The target was a Bro-N domain-containing protein from Rhizobium, and the sequence used may represent a single domain of it.

Target sequence: MNTVTCHGHTIRMLNISGTIWIAAPDALRALGVDIARKGASVHLQKLPRTEVRLVTSSQYPDLFAGRRGNPRMNLVTEQGLALLREQSGKFCAG

The binder was a nanobody (VHH) of 114 residues, numbered here sequentially rather than by an antibody scheme.

Starting sequence: QVQLVESGGGLVQVGGSLRLSCVVSGSIPSTNTMGWYRQAPGKRREMVADILSIGLPFYAGSVKGRFTISRDNAKKTSYLQMNNVKPEDTGVYYCRLKGGTEYWGQGTQVTVSS

This is the structural model for those sequences.
């Protein structure tokens, strides 16, 4: 797992079988989307299924290290992120 | 037709630096990942670094802190700056582009000598 910081937002990323996947909560926060009330998944419903993936703490425990809560997390591809940017706002809004 | 042309490979001393470049020709989707992979003799090809079209990098643990990937979207070019090289960095380095279809360069040899 890699992390990068983009305008104060921490972005978690994984390489899965040659494709970079981005933690959807991190991507949404970096777009300025409030996910505290309804979570991340409600904002991903219109993305193509090829661009979104649900993973569990048993599959990728490093994503959940230091966190207690939902043992599942959505990932998005860069194409999924591009679609979210068209709908939501600037990536890494400062 | 998409083609990837690597340059900058060669012989480098342990602790030295080398910069690889990969120029992409042809029409490609605006959302894509550029990257560098390497293969040493008797080993599997492994990811070294990837960079998203929005400029976010991803590194293999063995090169993080020593290598830097960057890209110039206007020139359709990726760069791999290799610093503080080690003998285990020796291998053939392949440029990769993925934007729907996956494309590979021909490879360029990097040899780290003591």

The site on the target combined strand residues (including N2, V4, I11, M13, N15, I20 and I22), helical residues (including E78 and Q79) and loop residues such as G18 and F91. All structures and effects on binding were computed, and none was measured. Each mutant was made from, and compared with, the best design so far, termed the reference.

## F58Y in CDR2

F58Y left the nanobody a stronger binder in the prediction. F58 had lain against target residues N2, M13, L14, N15 and I20. Tyrosine kept these contacts and added a hydrogen bond to the N15 backbone, suggesting that its hydroxyl found a partner without disturbing the fit of the ring. This mutant became the reference.

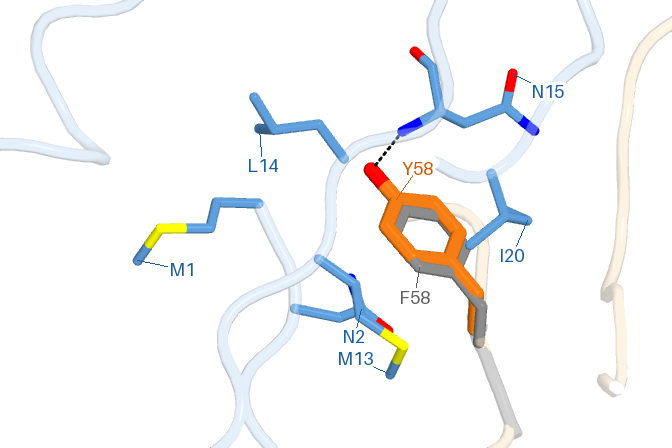
F58Y beside target residues N2, M13, L14, N15 and I20, with the old side chain in gray, the new one in orange and the target's residues in blue. Here and below, any dashes link polar atoms that lie close in one sampled model; only those that persist from model to model count as bonds in the text.

## T33V in CDR1

The T33V variant was predicted to bind the target far worse. Threonine and valine both only grazed target E78, but elsewhere binder D50 lost a hydrogen bond to target N15, and binder L56 lost contact with target V4. Since the two side chains are similar in shape, the threonine hydroxyl may have supported the binder's own conformation.

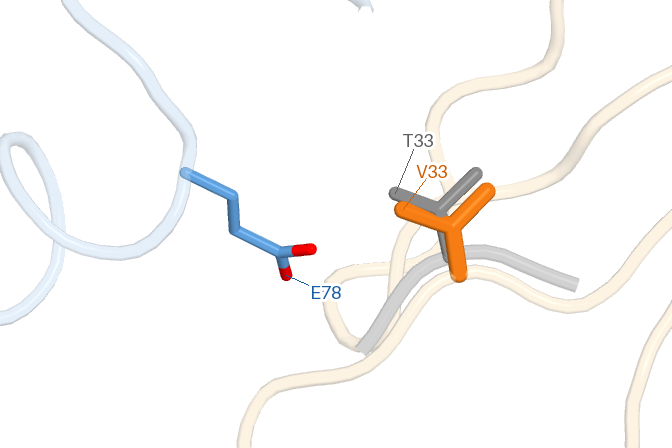
T33V beside target E78.

## L52H in CDR2

L52H greatly impaired predicted binding. Leucine had rested against target I20, I22 and E78, whereas the mutant could not be placed reliably on the target, so its contacts were unknown. A rigid, polar imidazole was plausibly a poor match for the isoleucines.

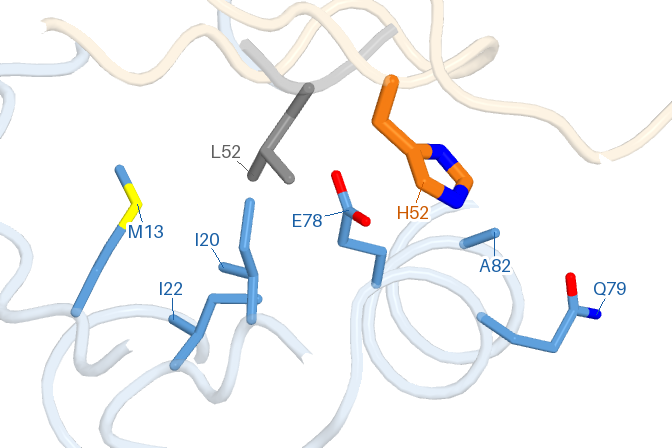
L52H with target residues M13, I20, I22, E78, Q79 and A82.

## R96L in CDR3

R96L gave a much worse binder in the model. Arginine had formed a hydrogen bond to the backbone of target G18, while leucine made no consistent contact. The interface also shifted: binder K98 took up a bond to G18, and I54 reached target L81 and R85, but binder D50 lost target N15 and I20, and L56 lost target V4. The new contacts evidently did not compensate.

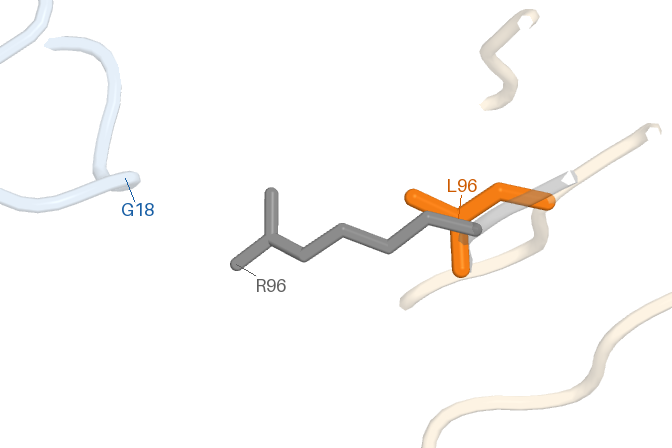
R96L beside target G18.

## L56I in CDR2

The L56I mutant was classified as reducing predicted affinity. Leucine had contacted target V4, M13 and F91, and isoleucine retained only V4 and M13. Because isoleucine branches closer to the backbone, it probably reached less of this hydrophobic patch.

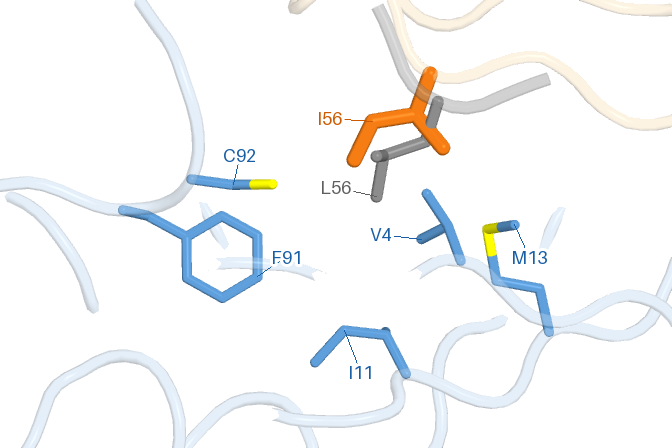
L56I with target residues V4, I11, M13, F91 and C92.

## P57A in CDR2

P57A left the nanobody an about equally good binder in the prediction. Proline had sat against target V4, whereas alanine only brushed N2, V4 and M13. Binder Y58 gained contact with target M1 and lost its hydrogen bond to N15. These changes may have offset each other, and the proline was retained.

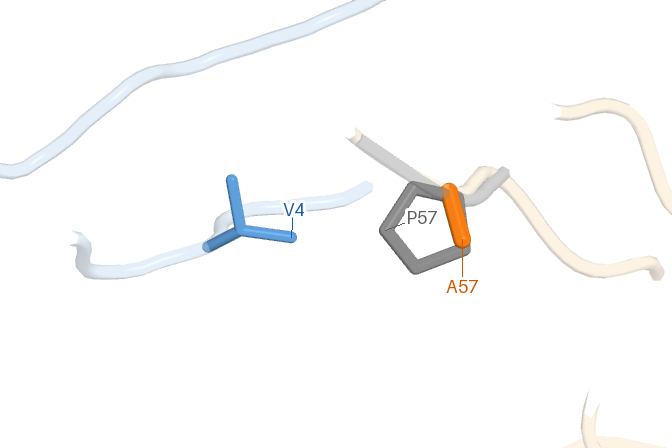
P57A beside target V4.

## N32S in CDR1

The N32S variant was predicted to bind about as well as the reference. Both side chains had only marginal contact with target E78, so exchanging one small polar residue for another probably altered little at the interface. N32 was kept.

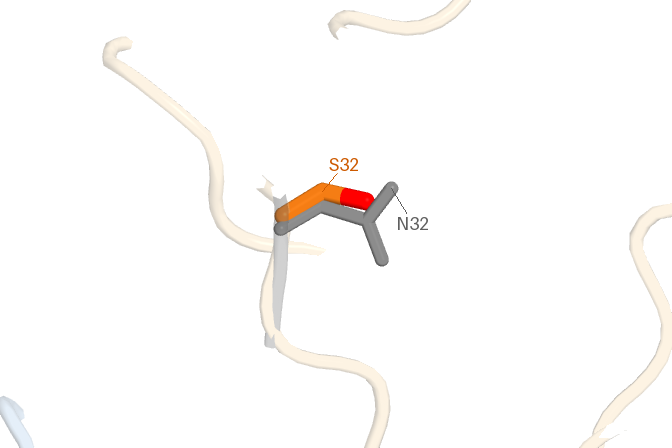
N32S, with no target residue close enough to be drawn.

## R96S in CDR3

R96S impaired modelled binding, though less severely than R96L. Serine made no lasting contact in place of the arginine's bond to the target G18 backbone, and the links from binder D50 to target N15 and from binder L56 to target V4 were again lost. Polarity alone appeared insufficient without the reach of arginine.

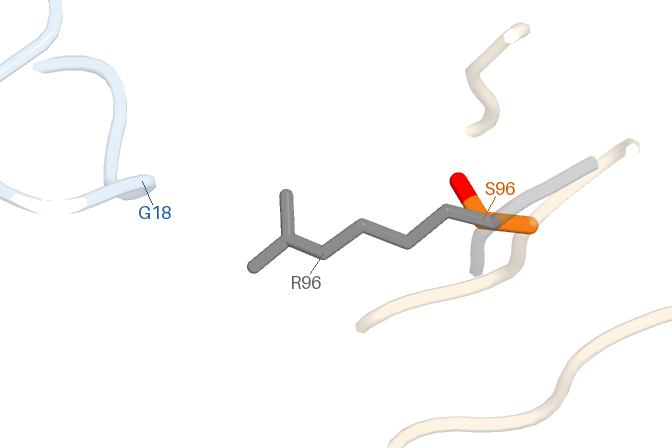
R96S beside target G18.

## L56F in CDR2

L56F produced a better predicted binder. Phenylalanine preserved the leucine's contacts with target V4, M13 and F91 and extended to I11. Together with L56I, this suggested that the patch rewarded a nonpolar side chain able to cover more of it. The mutant, carrying F58Y and L56F, became the reference.

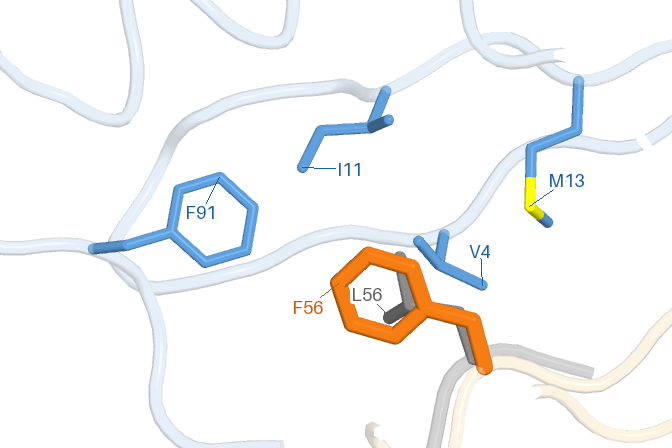
L56F with target residues V4, I11, M13 and F91.

## T31V in CDR1

The T31V mutant was classed as neutral for predicted affinity. Threonine had lain against target E78 and Q79 and formed a hydrogen bond to Q79. Valine kept the packing without the bond, which implied that the hydroxyl contributed little here, unlike at position 33. The reference was unchanged.

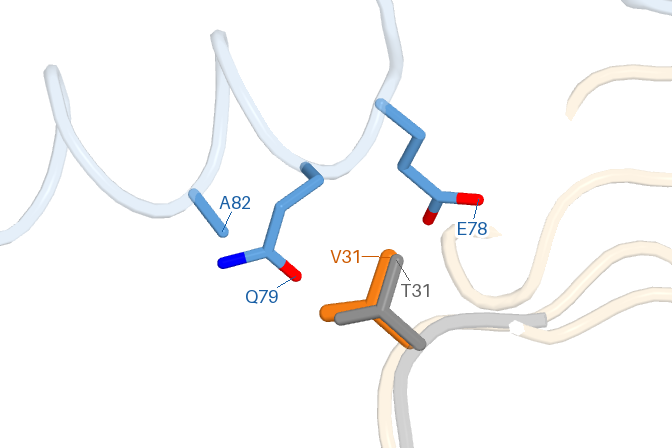
T31V with target residues E78, Q79 and A82.

## R96P in CDR3

R96P left the nanobody a weaker binder in the model. Proline could not replace the hydrogen bond to the target G18 backbone and had no stable contact of its own. The loss of that bond was common to leucine, serine and proline, making it a likely shared cause, although it did not explain why leucine fared worst.

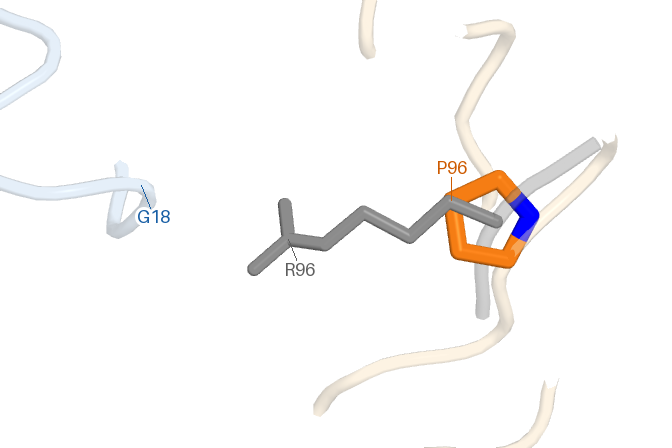
R96P beside target G18.

## L52S in CDR2

The L52S variant was predicted to bind far worse. Where leucine had fitted against target I20, I22 and E78, serine scarcely reached I20 and E78. Binder F56 lost target I11, and Y58 lost both target I20 and its bond to N15, although binder R96 settled against G18. The small side chain probably left a gap that unsettled its neighbours.

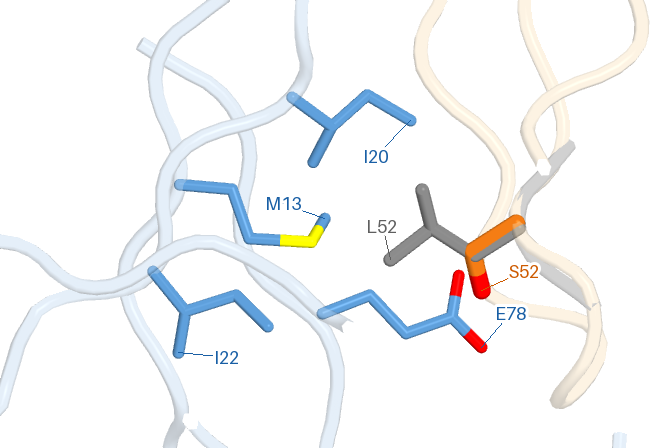
L52S with target residues M13, I20, I22 and E78.

## Y58F in CDR2

Y58F, which reversed the earlier substitution, impaired predicted binding. The ring still met target N2, M13, L14, N15 and I20, but the hydrogen bond to the N15 backbone disappeared. The hydroxyl was thus favoured with either leucine or phenylalanine at binder position 56, and Y58 stayed.

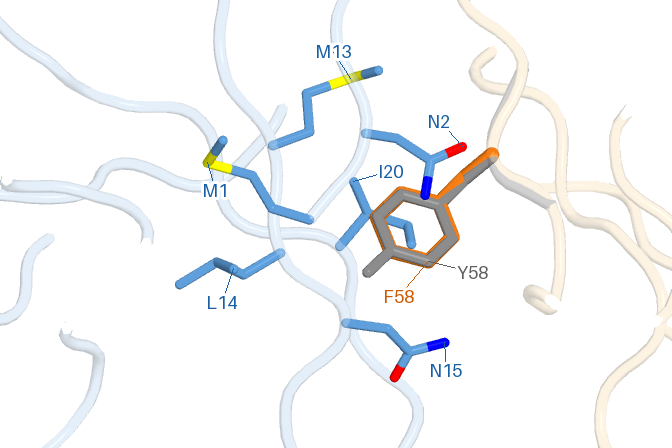
Y58F with target residues M1, N2, M13, L14, N15 and I20.

## L52N in CDR2

L52N resulted in a worse binder in the prediction, though the decline was smaller than with histidine or serine. Asparagine kept contact with target E78 but gave up I20 and I22. Binder F56 reached target I22, R96 settled against G18, and the Y58 hydrogen bond moved from the backbone of target N15 to that of M1. This rearrangement may have softened the loss, but every polar replacement tried suggested a need for leucine's nonpolar bulk.

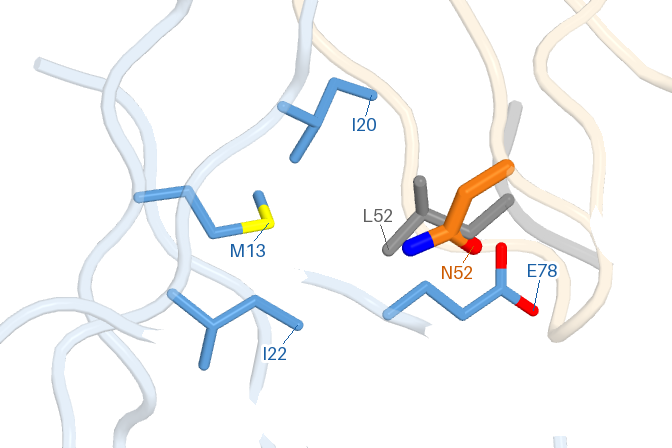
L52N with target residues M13, I20, I22 and E78.

## I54R in CDR2

The I54R mutant fell in the neutral class for predicted affinity. Like isoleucine, arginine lay against target E78 and bonded to it through its own backbone. It added a salt bridge to E78, contact with F91, a hydrogen bond to the C92 backbone and a main-chain bond with G94, while binder F56 lost target I11. That loss, or the cost of ordering and desolvating a long charged side chain, may have cancelled the gains. I54 was retained.

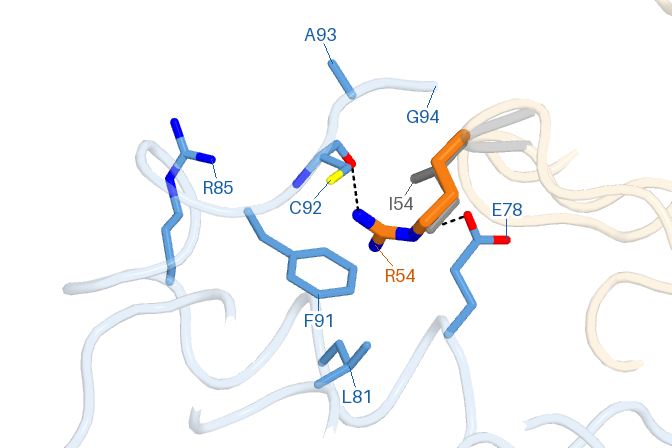
I54R with target residues E78, L81, R85, F91, C92, A93 and G94.

## D50M in CDR2

D50M left the nanobody a stronger predicted binder. Aspartate had formed a hydrogen bond to target N15 and touched I20, whereas methionine packed against both without that bond. A flexible, nonpolar side chain probably suited the surface of I20 better than a partly buried charge. This mutant became the reference.

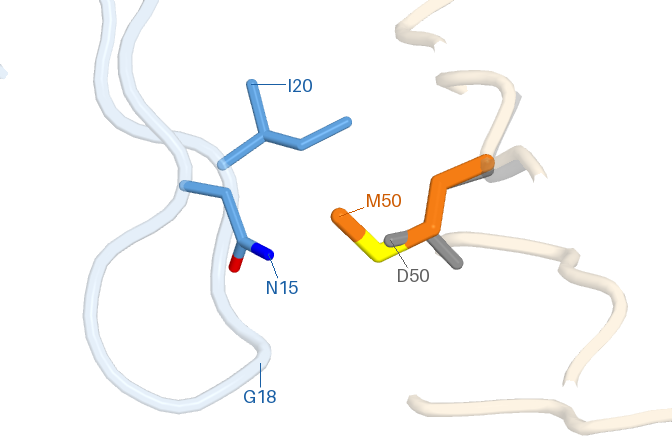
D50M with target residues N15, G18 and I20.

## The final design

The best design carried D50M, L56F and F58Y, all in CDR2. It was predicted to bind far better than the starting nanobody, and its interface was modelled with confidence.

Final sequence: QVQLVESGGGLVQVGGSLRLSCVVSGSIPSTNTMGWYRQAPGKRREMVAMILSIGFPYYAGSVKGRFTISRDNAKKTSYLQMNNVKPEDTGVYYCRLKGGTEYWGQGTQVTVSS

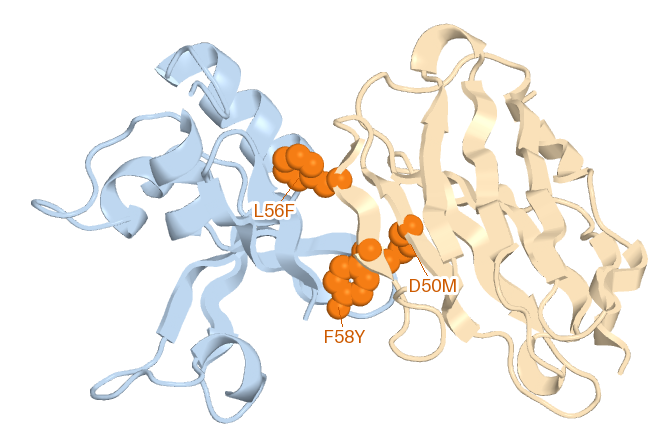
The final complex, with the target in pale blue, the binder in pale orange and the side chains that differ from the start as orange spheres.

## What the predictions favoured

The predictions favoured a largely nonpolar CDR2 surface against the target's strands. Methionine at binder position 50 covered target N15 and I20, leucine at 52 met I20 and I22, and phenylalanine at 56 spanned V4, C6, I11, M13 and F91. Position 58 was best served by tyrosine, which combined aromatic packing with a hydrogen bond to the N15 backbone, and position 96 in CDR3 by arginine, which reached the G18 backbone. Binder S53 and the I54 backbone bonded to target E78, and the Y59 backbone to target N2, although S53 and Y59 were never varied.

The changes to avoid were polar residues at binder position 52, isoleucine at 56, shorter uncharged residues at 96, and removal of the hydroxyl at 58 or at 33, despite the slight target contact of T33. Positions 31, 32, 54 and 57 each tolerated the one substitution tried, without gain. Fuller coverage of the target's hydrophobic residues appeared to raise predicted affinity more reliably than additional polar contacts.